Swapping residues in a nanobody against a bacterial HsdR domain protein

The target was the type I restriction enzyme HsdR N-terminal domain-containing protein from Ornithobacterium rhinotracheale.

Target sequence: MLTPEEWVRQHVLQFLVRSLNYRPESIGTEIPVKINGLPQRADCIVYQKAQPFILCECKKPEVKITQKTMNQILRYNQEICAPWIYLTNGIQHIVAQWHDGEIQFQPFLPENSI

Starting nanobody, numbered sequentially along the chain: QVQLQQSGGGLVQAGGSLRLSCAASGRSLRSATVGWFRQAPGKEREFVGGIDLLGTTITYADSVRGRFTISRDDAKATVYLQMNSLKPEDTAVYYCATPFILESLRDESDYQIWGQGTQVTVSS

All structures and binding changes here came from a prediction model, not from measurements.

The first mutant, T56R in the nanobody's CDR2, was predicted to be tolerated. Threonine had rested against target H11, while the longer arginine also hydrogen-bonded to it and reached target W7. The added contacts brought no clear benefit, and T56 stayed.

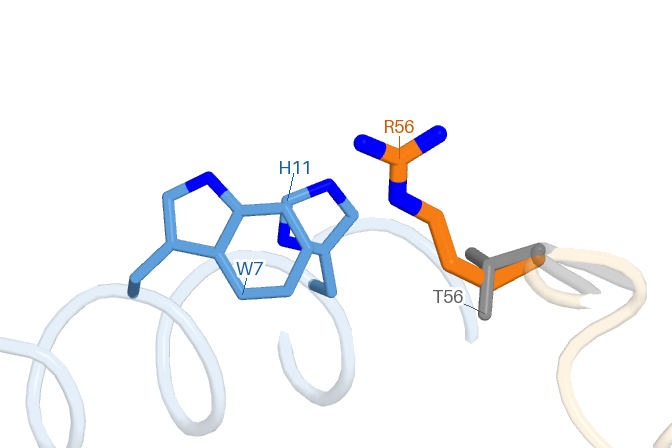
T56R beside target W7 and H11, with the old side chain gray, the new one orange and target residues blue. Only one of the repeated predictions is pictured each time, with dashes for its possible hydrogen bonds; some don't hold up in repeat predictions, and the text doesn't count them.

With D52R, also in CDR2, predicted affinity decreased sharply. Aspartate had hydrogen-bonded to target H93, and the model could not place the mutant with confidence. A long, positive side chain probably could not stand in for a short, acidic one beside that histidine.

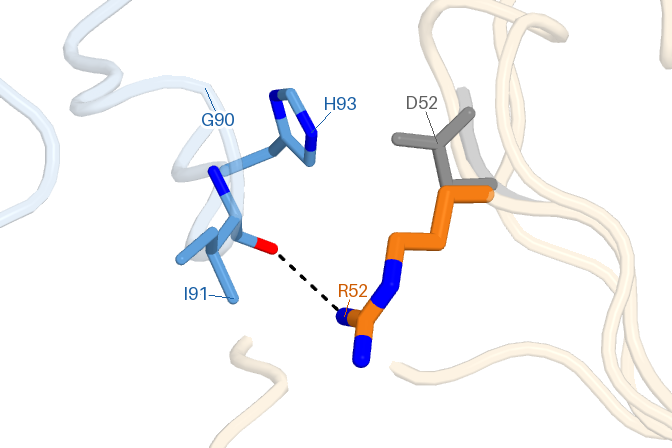
D52R near target G90, I91 and H93.

Pairing S28R in CDR1 with L54F in CDR2 made the nanobody far less likely to bind, by the model. Serine had hydrogen-bonded to target E111, and leucine had nestled among target V12, F15, Y86 and H93. No reliable complex emerged. A rigid ring may have crowded that patch, but either swap could have been responsible.

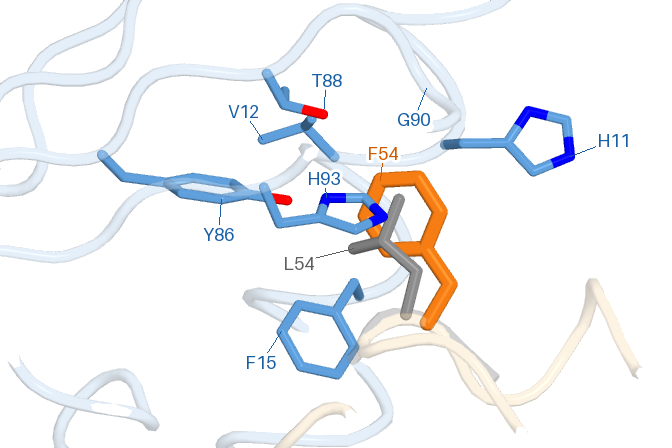
L54F among target V12, F15, Y86 and H93.

S28F left predicted affinity about the same. Phenylalanine lost the hydrogen bond and only grazed target E111, while the nanobody's R27 and R30 lost packing against target F108 and E111, respectively. The serine's bond seemed dispensable, but the swap was not kept.

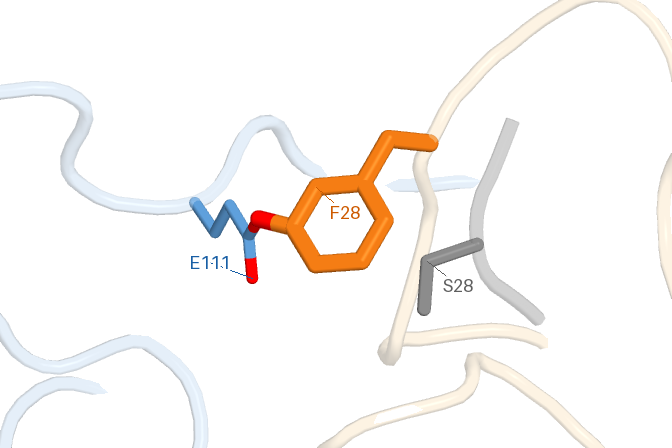
S28F next to target E111.

In CDR3, F100P was predicted to be damaging. Phenylalanine had stretched across target F105, Q106 and P107, and proline no longer reached P107. Nanobody T98 picked up that contact, but apparently could not make up for a broad aromatic ring.

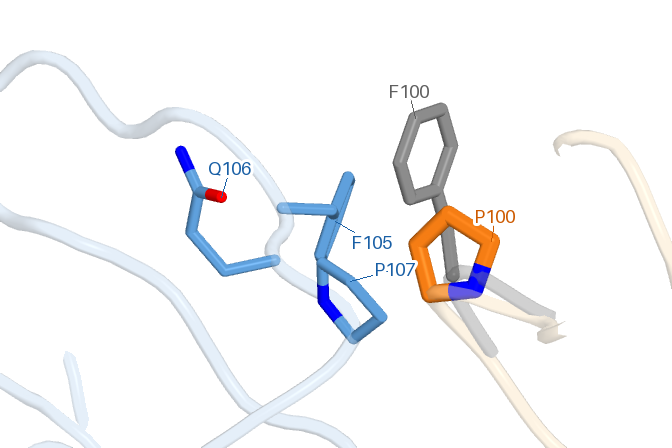
F100P alongside target F105, Q106 and P107.

The predicted effect of T33V in CDR1 with P99L in CDR3 was strongly negative. Both original residues had only brushed target P107, so their contacts did not explain why the model found no convincing way to dock the mutant. One or both may have helped shape the loops.

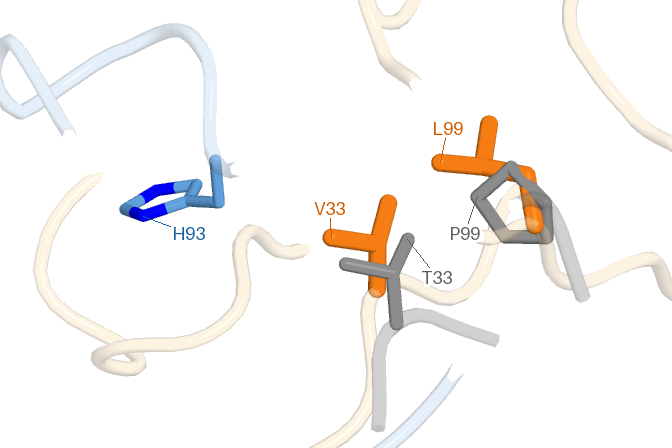
T33V and P99L with target H93.

A mutant carrying S31R in CDR1 and L102F in CDR3 was expected to be a weaker binder. Serine had fitted against target F15, L20 and L109 and hydrogen-bonded to the L109 backbone, while leucine had formed a backbone hydrogen bond with target H93. The new placement was uncertain, leaving crowding by either larger side chain as only a guess.

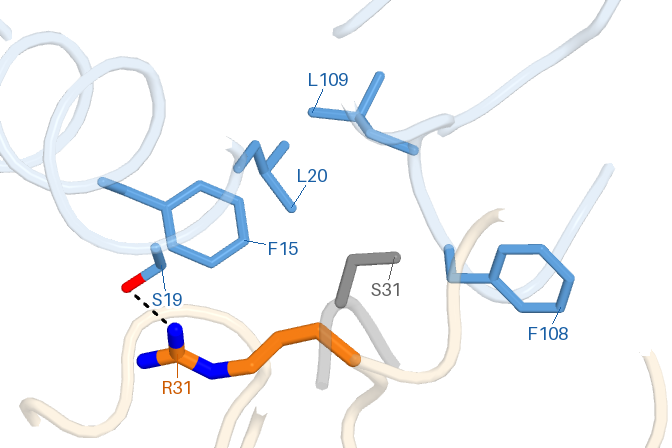
S31R near target F15, L20 and L109.

F100Y with E108L, both in CDR3, was predicted to be advantageous. Tyrosine kept the aromatic contact with target F105, Q106 and P107, and nanobody T98 also met P107. Nanobody position 108 had no lasting target contact before or after. Neither swap could be credited alone, and both went forward in the best design so far.

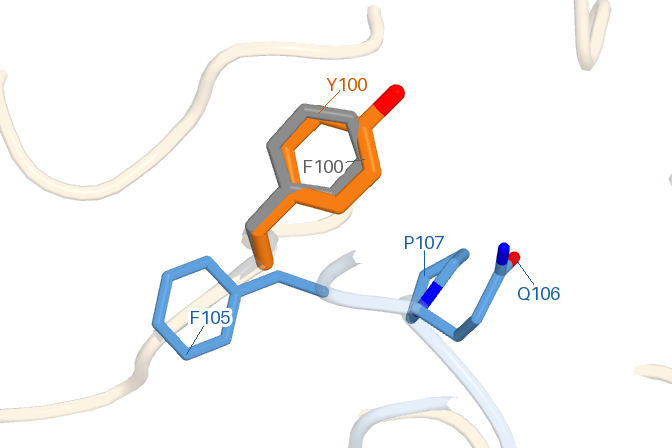
F100Y alongside target F105, Q106 and P107.

On that background, L53I in CDR2 with Y100H decreased predicted affinity. Isoleucine retained target Y86 and H93 but lost F15, and histidine retained target F105 but lost Q106 and P107. The earlier branch of isoleucine, the smaller ring of histidine, or both may have loosened the fit.

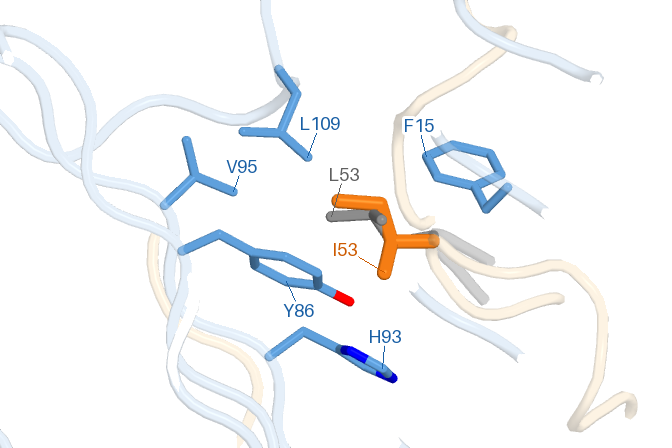
L53I among target F15, Y86 and H93.

The CDR3 mutant E103N was expected to be a stronger binder. Glutamate had skimmed target I91 and Q92, whereas asparagine hydrogen-bonded to Q92. The shorter, neutral amide probably lined up better with the glutamine, and the swap joined the best design so far.

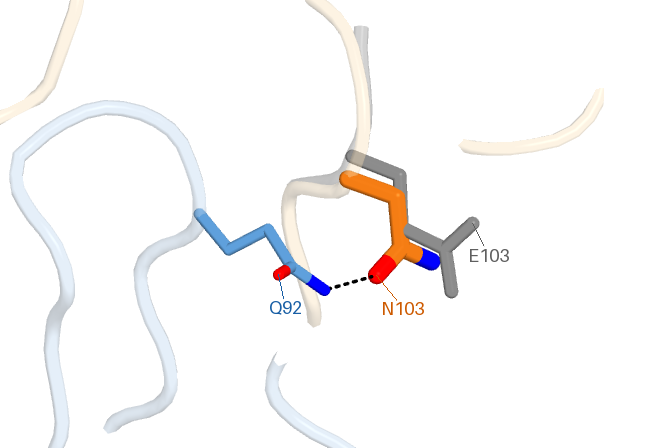
E103N next to target Q92.

L53R was predicted to be severely damaging. Arginine kept leucine's contacts with target F15, Y86 and H93 and even added a hydrogen bond to the backbone of target P107. Contacts alone did not explain the drop, but burying a charge among aromatic rings likely cost more than the bond returned.

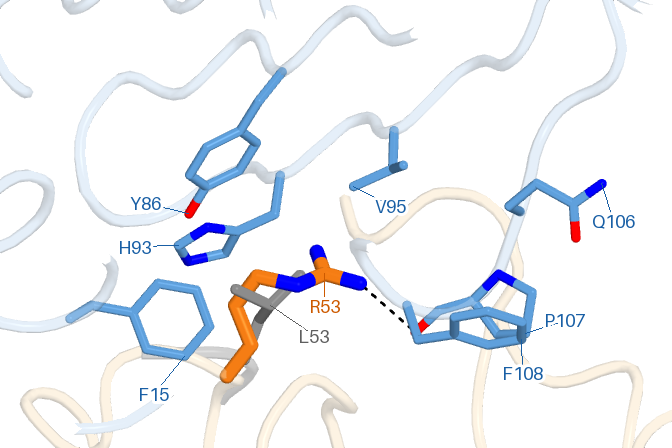
L53R with target F15, Y86, H93 and P107.

At the same position, L53P had a strongly negative predicted effect. Proline touched target H93 but gave up F15 and Y86. It probably left that hydrophobic surface poorly covered, and its constrained backbone may have altered CDR2.

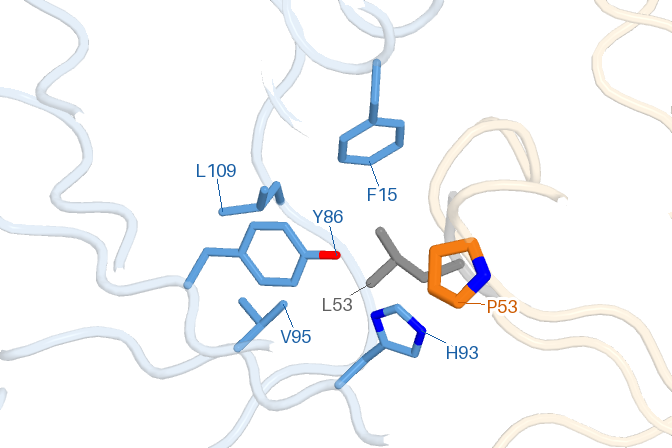
L53P near target F15, Y86 and H93.

For T56S, the predicted effect was neutral, and threonine was retained. Without the methyl group, contact with target H11 became marginal. Together with the arginine result, this suggested that little depended on this side chain.

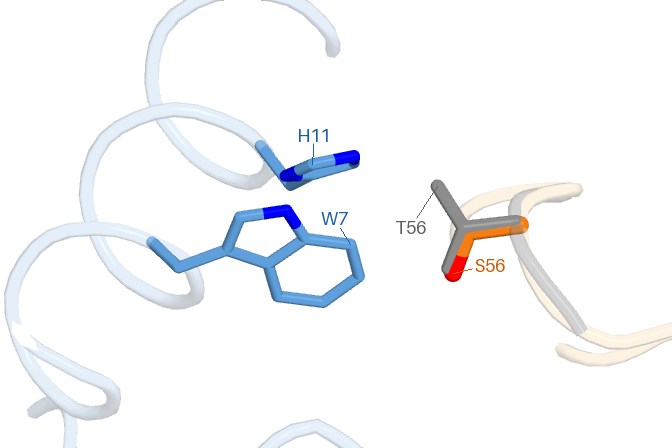
T56S beside target W7 and H11.

Predicted affinity increased greatly with A32I in CDR1. In the best design so far, alanine had scarcely reached target P107 and F108, but isoleucine settled against the F108 ring. Nanobody V2 gained contact with target P107, and nanobody S28 met target P110 and formed a backbone hydrogen bond with target E111. Meanwhile, nanobody R27 left target F108, and nanobody S31 lost target L20 and a hydrogen bond to target L109. The larger hydrophobic side chain seemed to fill a gap and reseat the loop, and it was carried forward.

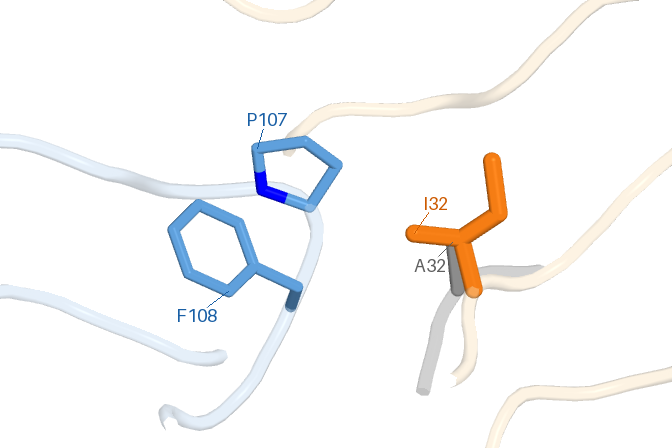
A32I next to target P107 and F108.

L53G with L54Y was expected to give a much weaker binder. Between them, the leucines had covered target H11, V12, F15, Y86 and H93, and the mutant had no dependable modelled position. Glycine may have left a hollow, tyrosine may have been too bulky, or both.

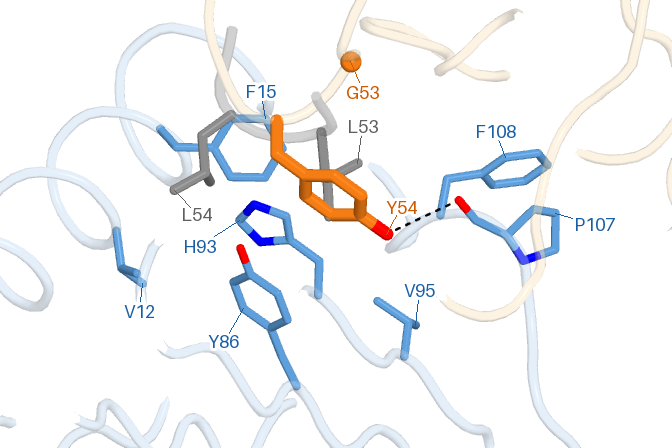
L53G and L54Y among target V12, F15, Y86 and H93.

Combining I32A with L102P made binding far less likely, by the model. Alanine loosened the contact with target F108 and undid the accompanying gains at nanobody V2 and S28. Proline, which has no backbone NH to donate, still touched target H93 but lost the backbone hydrogen bond. Reversing A32I could by itself account for a large drop, so proline's share remained unclear.

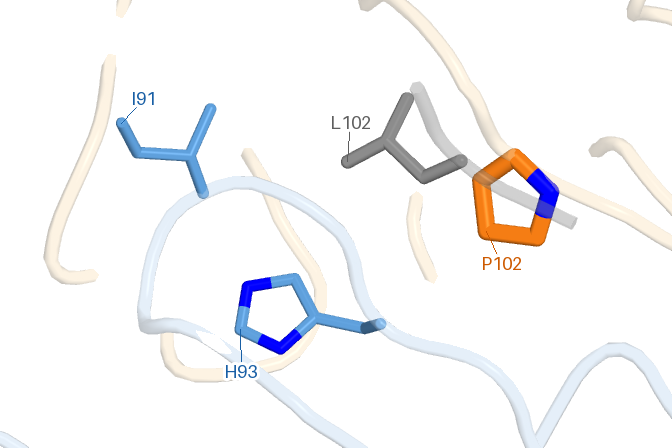
L102P beside target I91 and H93.

With R30T in CDR1 and L102D, predicted affinity decreased. Arginine had formed a salt bridge with target E111 and a hydrogen bond to the backbone of target S19, while threonine made no consistent contact. Nanobody S28 also lost its hold on target P110 and E111. Aspartate preserved leucine's contacts with target H93, including the backbone bond. The visible losses lay in CDR1, although a cost from the new negative charge could not be excluded.

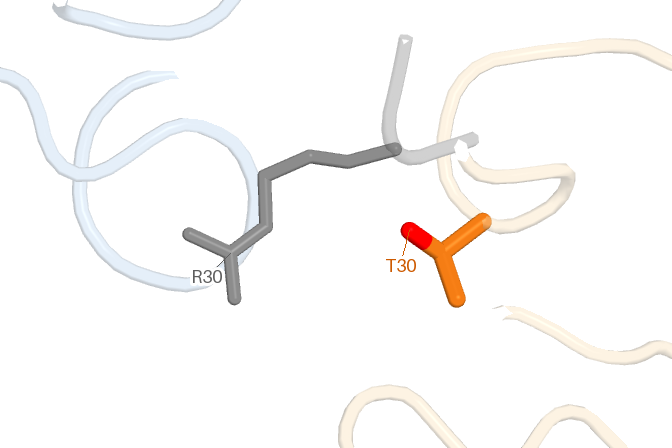
R30T, with the old binder laid onto the new pose and no target residue close enough to draw.

The best design overall carried A32I, F100Y, E103N and E108L. It had a confidently modelled interface and was expected to be a much stronger binder than the starting nanobody.

Final sequence: QVQLQQSGGGLVQAGGSLRLSCAASGRSLRSITVGWFRQAPGKEREFVGGIDLLGTTITYADSVRGRFTISRDDAKATVYLQMNSLKPEDTAVYYCATPYILNSLRDLSDYQIWGQGTQVTVSS

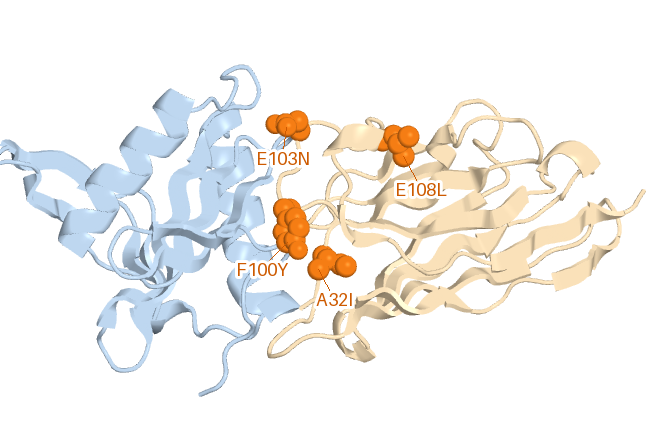
The final complex, with the target pale blue, the nanobody pale orange and side chains that differ from the start as orange spheres.

Against this target, the predictions favored well-fitted hydrophobic side chains in three places: leucines at nanobody positions 53 and 54 on the patch around target F15 and Y86, isoleucine at 32 against target F108, and a large aromatic at 100 across target F105 to P107. Around these, they favored aspartate at 52 and a backbone able to hydrogen-bond at 102, both facing target H93, along with asparagine at 103 for target Q92 and probably arginine at 30 for target E111. Nanobody position 56 accepted both larger and smaller side chains, and 28 accepted phenylalanine.

The predictions argued against arginine at nanobody positions 52 or 53, proline at 53 or 100, and a side chain as small as alanine at 32. Aromatics at 54 and changes at 31, 33, 99 or 102 also fared poorly, though only ever in paired swaps. Overall, the model favored side chains whose shape and polarity matched the local surface over those that merely added contacts.